The binder, a nanobody, covered a surface of loops and strands on a glutathione-dependent formaldehyde-activating enzyme family protein from Pseudomonadota. This surface combined charged side chains, nonpolar patches and exposed backbone. All structures and changes in binding described here were computed, and none was measured.

Target sequence: MSDTHFEGGCLCGAVRYRATSAPLRGVICHCGLCRRHSGAPALAFVHFPADAFAWLASPPSWYRSSEYAERGFCGVCGSTIGMRESVLADRVQVCIGSLDEPERVGIDDHVWTGSQLPWFEVADALPRFSRSSTAVPSKA

Starting binder sequence: QLQLVESGGGLVQAGGSLRLSCTASGSAVRAGWFRQGPGKEREFVAYIVLLYGRTYYADSVKGRFTISRDNAKNTLYLQMNSLKSEDTAVYYCAARESYRTSKLVWGKGTRVTVSS

Residues were numbered sequentially along each chain, without an antibody numbering scheme. The covered surface centred on target residues A22 to R25, R104 to D109 and A125 to A135. Each design made one replacement in the template, meaning the best binder up to that point, and was compared with it.

The first design, S102->Y, was a far poorer predicted binder. In the template, binder S102 lay against target I107 and formed a hydrogen bond with its backbone. The tyrosine could not be placed reliably, so the structural cause was uncertain, although a large ring would be unlikely to reproduce the close approach of a serine hydroxyl. The starting sequence remained the template.

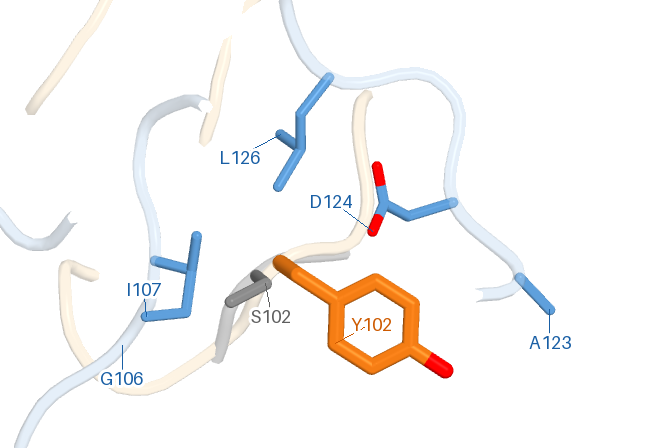
S102->Y near target G106, I107 and L126, with the old side chain in gray, the new one in orange and target residues in blue. Only one of the repeated predictions is pictured each time, with dashes for its possible hydrogen bonds; the text goes by what most predictions agree on, which may be fewer bonds.

With V49->N, predicted affinity was higher. Binder V49 had only grazed target L24, whereas the asparagine formed a hydrogen bond to that residue's backbone. An amide can pair with exposed main chain as valine cannot, which probably outweighed the loss of packing between binder Y56 and target A135 and between binder R96 and target G106. This design became the template.

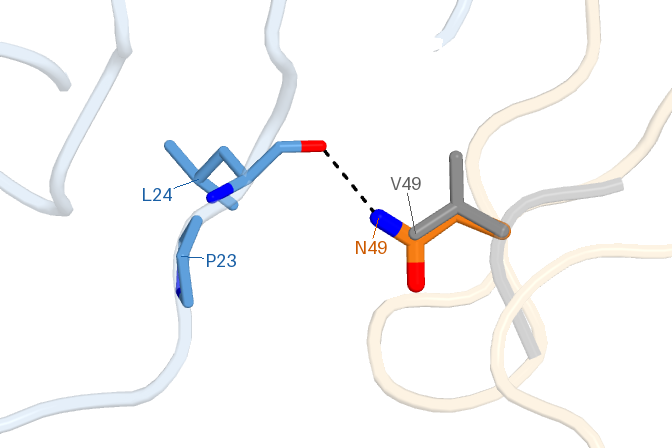
V49->N beside target P23 and L24.

The predicted effect of R96->K was positive. Lysine kept the arginine's salt bridge with target D108 and its hydrogen bond to the backbone of target I107. Elsewhere, binder Y99 gained a hydrogen bond to the backbone of target D3, and binder Y47 stopped resting against target D108. The contacts at position 96 did not explain the gain, though the slimmer side chain may have let the surrounding loop settle differently. K96 was carried forward.

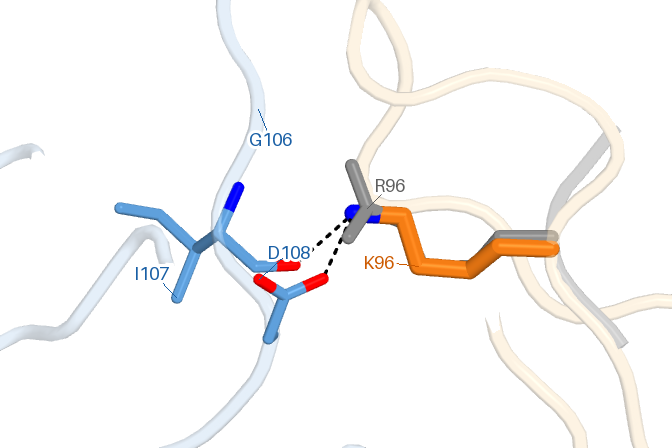
R96->K with target G106, I107 and D108.

L104->F gave a poorer predicted binder and was not kept. The binder's leucine had nestled against target A125 and L126, while the phenylalanine met L126 and P127 instead. Binder F34 also lost contact with target L126, as did binder Y56 with target F129. The larger, rigid ring may have disturbed neighbouring packing on this nonpolar patch.

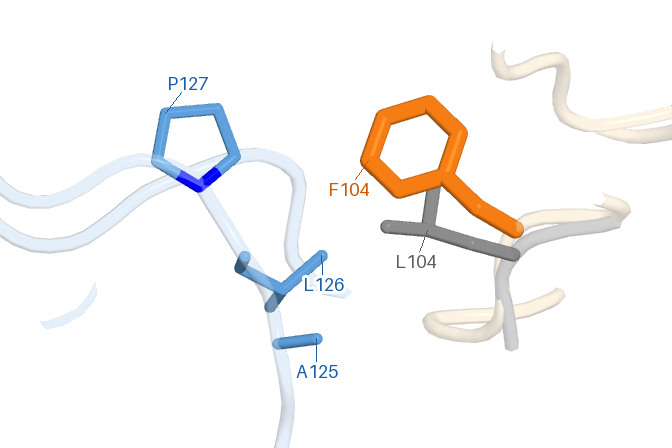
Binder L104->F next to target A125, L126 and P127.

The design carrying R54->N was a better predicted binder. Binder R54 had formed a salt bridge with target D90, but had also held its positive charge close to target R91. Asparagine gave up both interactions and preserved the contact with target A135, suggesting that the repulsion had cost more than the salt bridge supplied. The template now contained N49, N54 and K96.

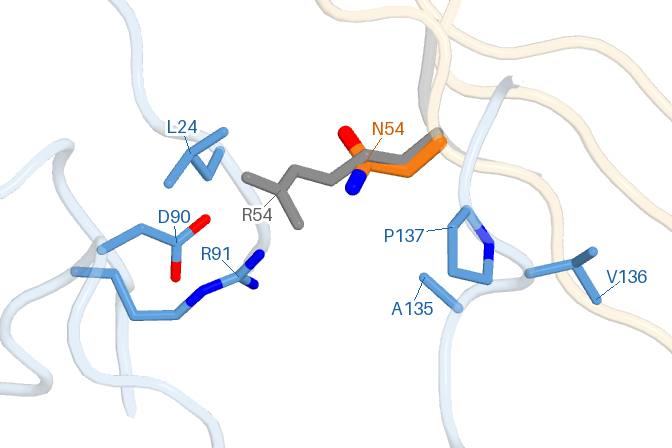
R54->N among target D90, R91, A135 and V136.

R100->A left predicted affinity essentially unchanged. Binder R100 made a salt bridge with target D3 while lying against the like-charged target R104. Alanine still touched R104 but removed attraction and repulsion together, and these may have roughly cancelled. The template kept its arginine.

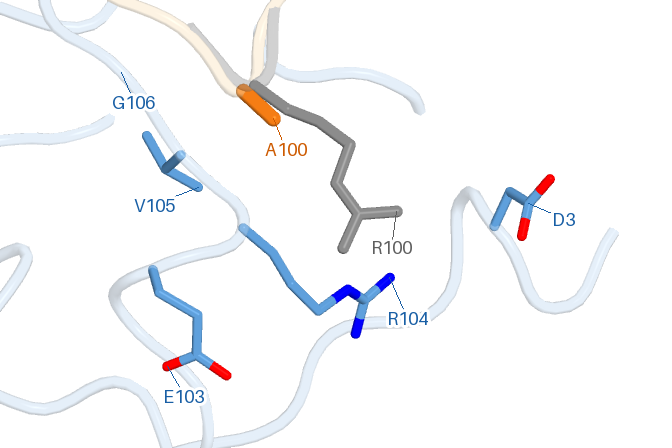
R100->A with target D3 and E103 to G106.

At the same position, R100->Y had a negative predicted effect and was set aside. Like alanine, tyrosine lost the salt bridge to target D3, relieved the charge conflict and stayed in contact with target R104. The contacts therefore did not account for the difference between the two replacements. One possibility was that the bulky ring fitted this site less easily than a small or flexible side chain.

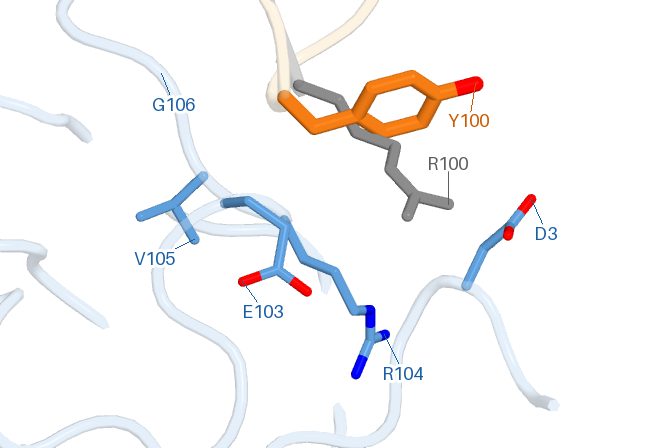
R100->Y with target D3 and E103 to G106.

Predicted affinity was far lower after Y47->R. Binder Y47 had formed a hydrogen bond with target D109 and laid its ring against D109 and P127. Arginine made a salt bridge with D109 and a hydrogen bond to the backbone of target D108, but it lost the P127 contact and approached the positive charge of target R25. Binder F34 also parted from target L126. Repulsion and lost nonpolar contact apparently outweighed the new charge pair, and Y47 was retained.

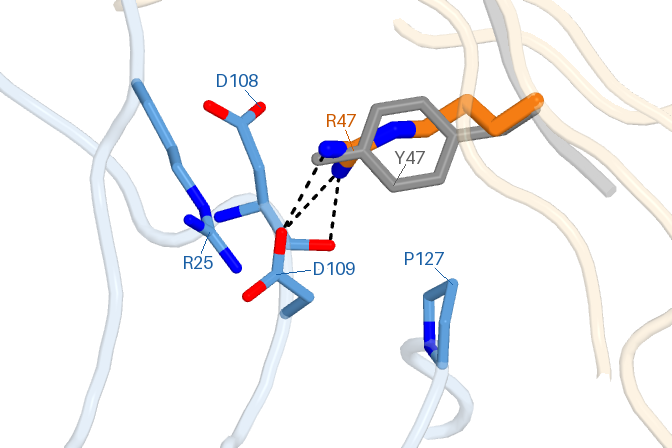
Y47->R surrounded by target R25, D108, D109 and P127.

R30->W was neutral in its predicted effect. Binder R30 formed hydrogen bonds to the backbone of target P23 and L24 and a salt bridge with target D108. Tryptophan exchanged these for packing against target D108 and P127, while the contact between binder F34 and target L126 disappeared. The broad indole surface may have compensated for the missing polar interactions, but it offered no advantage, and R30 stayed.

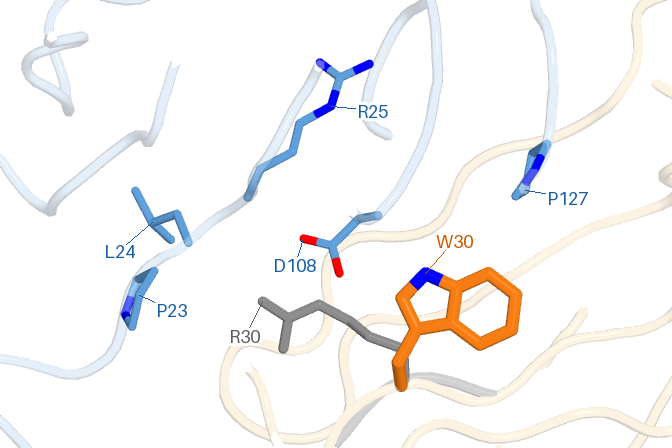
R30->W near target P23, L24, D108 and P127.

The T55->L design was about as good a predicted binder as the template and was not adopted. Binder T55 had been hydrogen-bonded to the backbone of target V136, partly through its own main chain, whereas leucine made no lasting contact with the target. Those bonds seemed to add little net stability, perhaps because water could satisfy the same groups.

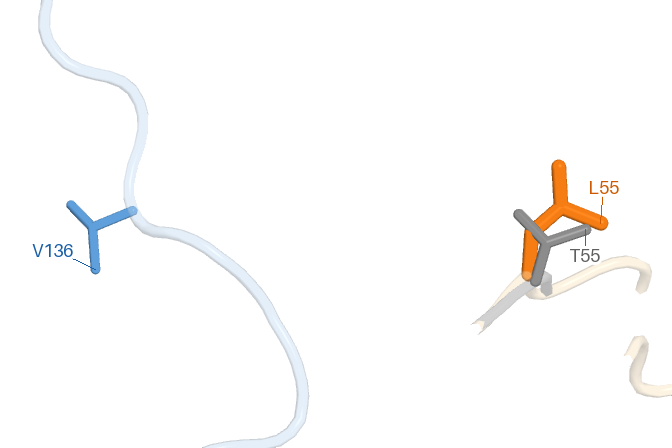
T55->L beside target V136.

Y56->P lowered predicted affinity. The binder's tyrosine had spanned target R25, F129 and A135, but proline reached only F129, and binder Y52 no longer rested on target A22. The smaller contact surface was a likely cause. Proline also restricts the backbone and lacks an amide hydrogen, which may have shifted the adjoining loop. The template was unchanged.

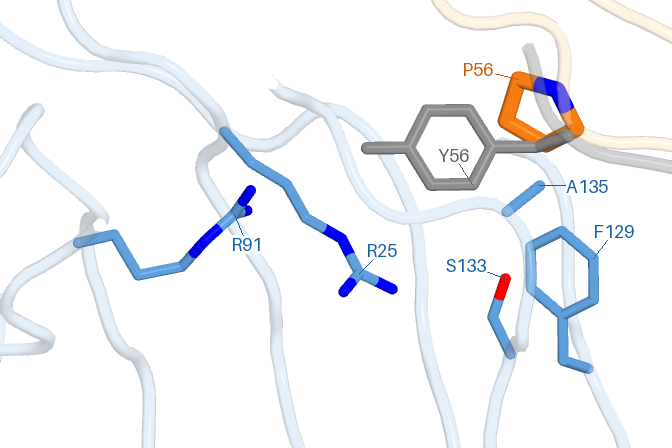
Y56->P with target R25, F129, S133 and A135.

S102->Y, made this time in the template carrying N49, N54 and K96, produced a poorer predicted binder. The serine's hydrogen bond to the backbone of target I107 was lost, and the tyrosine only brushed target I107, A123, D124 and L126. Such glancing contacts presumably could not replace a well-placed hydrogen bond. Serine was thus preferred in both backgrounds and was kept.

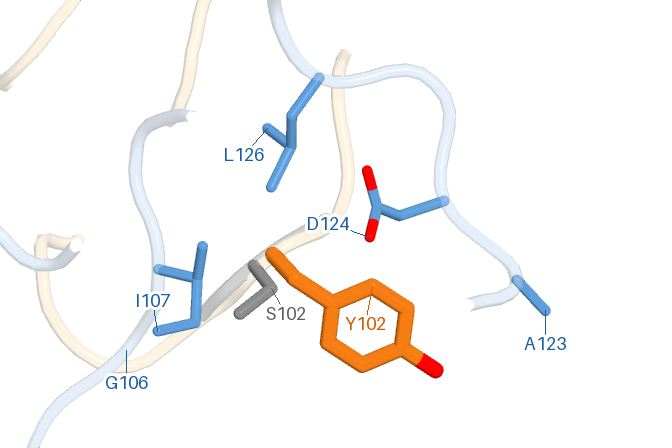
S102->Y near target I107, A123, D124 and L126.

No appreciable change in predicted binding followed S98->N. Neither serine nor asparagine at this binder position engaged the target consistently, so exchanging one small polar residue for another probably left the interface much as it was. The replacement was not carried forward.

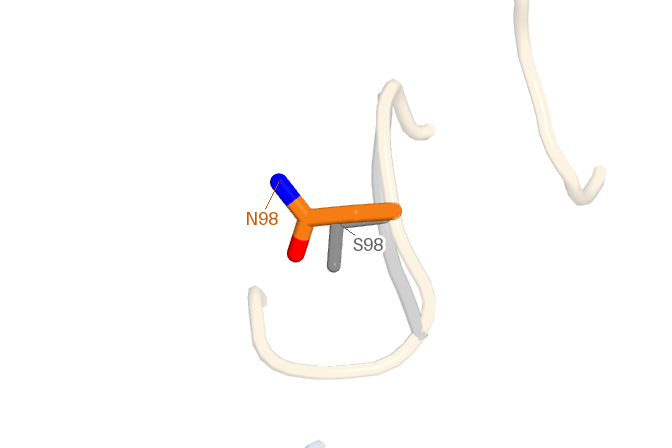
S98->N, with no target residue close enough to be drawn.

For Y47->L, the predicted effect was negative. Leucine could not form the tyrosine's hydrogen bond with target D109, no longer lay against that residue and made only marginal contact with target P127. Together with the arginine result, this suggested that the site favored a ring with a polar tip over either positive charge or hydrophobicity alone. Y47 remained in the template.

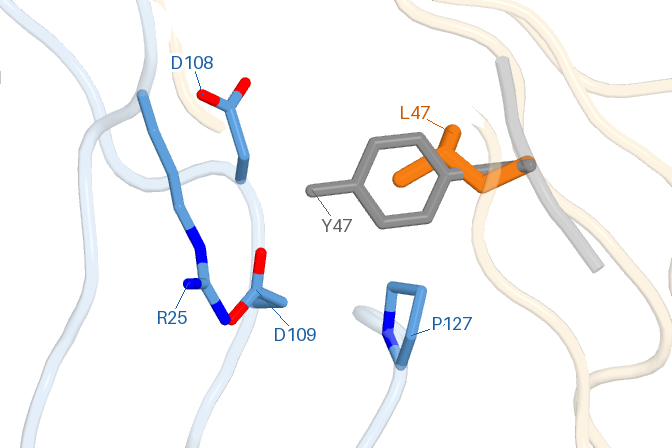
Y47->L with target R25, D108, D109 and P127.

Y52->G yielded lower predicted affinity and was discarded. Binder Y52 had covered target A22, L24 and P49 and formed a hydrogen bond to the A22 backbone. Glycine maintained none of these interactions, and binder F34 lost its contact with target L126. Uncovering the nonpolar patch probably explained the decline, possibly along with greater flexibility in the binder loop.

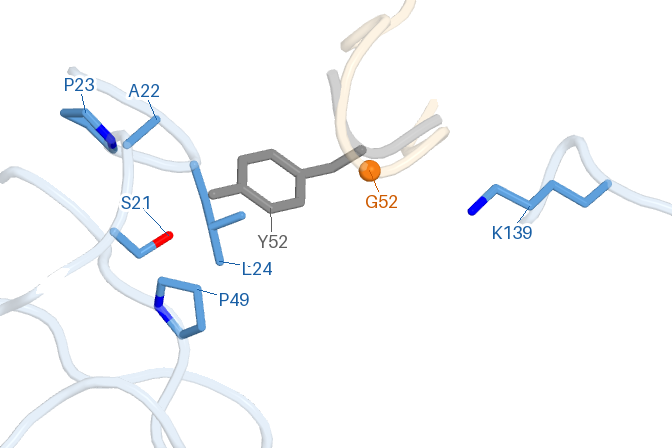
Y52->G next to target A22, P23, L24 and P49.

The best design overall was V49->N + R54->N + R96->K. It was a far better predicted binder than the starting sequence, and its interface was modelled with confidence.

Final binder sequence: QLQLVESGGGLVQAGGSLRLSCTASGSAVRAGWFRQGPGKEREFVAYINLLYGNTYYADSVKGRFTISRDNAKNTLYLQMNSLKSEDTAVYYCAAKESYRTSKLVWGKGTRVTVSS

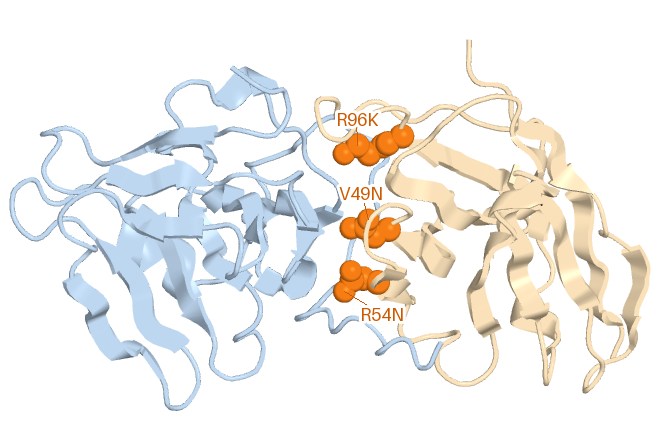
The final complex, with the target in pale blue, the binder in pale orange and the side chains of V49->N + R54->N + R96->K as orange spheres.

Taken together, the predictions favored a binder that combined aromatic packing with hydrogen bonds to the target's exposed backbone. Tyrosines were preferred at binder position 47, against target D109 and P127; at 52, over target A22, L24 and P49; and at 56, across target R25, F129 and A135. Small polar side chains suited the backbone sites, with binder N49 reaching target L24 and binder S102 reaching target I107. Lysine was favored at binder position 96 opposite target D108, neutral asparagine at 54 near target D90 and R91, and leucine at 104 against target A125 and L126. Binder F34, F44, Y57 and Y99 also lined the final interface but were never varied, while positions 30, 55 and 98 each tolerated the one replacement tried.

The predictions argued against replacing the tyrosines at binder positions 47, 52 and 56 with smaller residues, and against introducing aromatic bulk at binder positions 100, 102 and 104. They also disfavored arginine at binder positions 47 and 54, where a salt bridge to an acidic residue came with a close approach to the positive charge of target R25 or R91.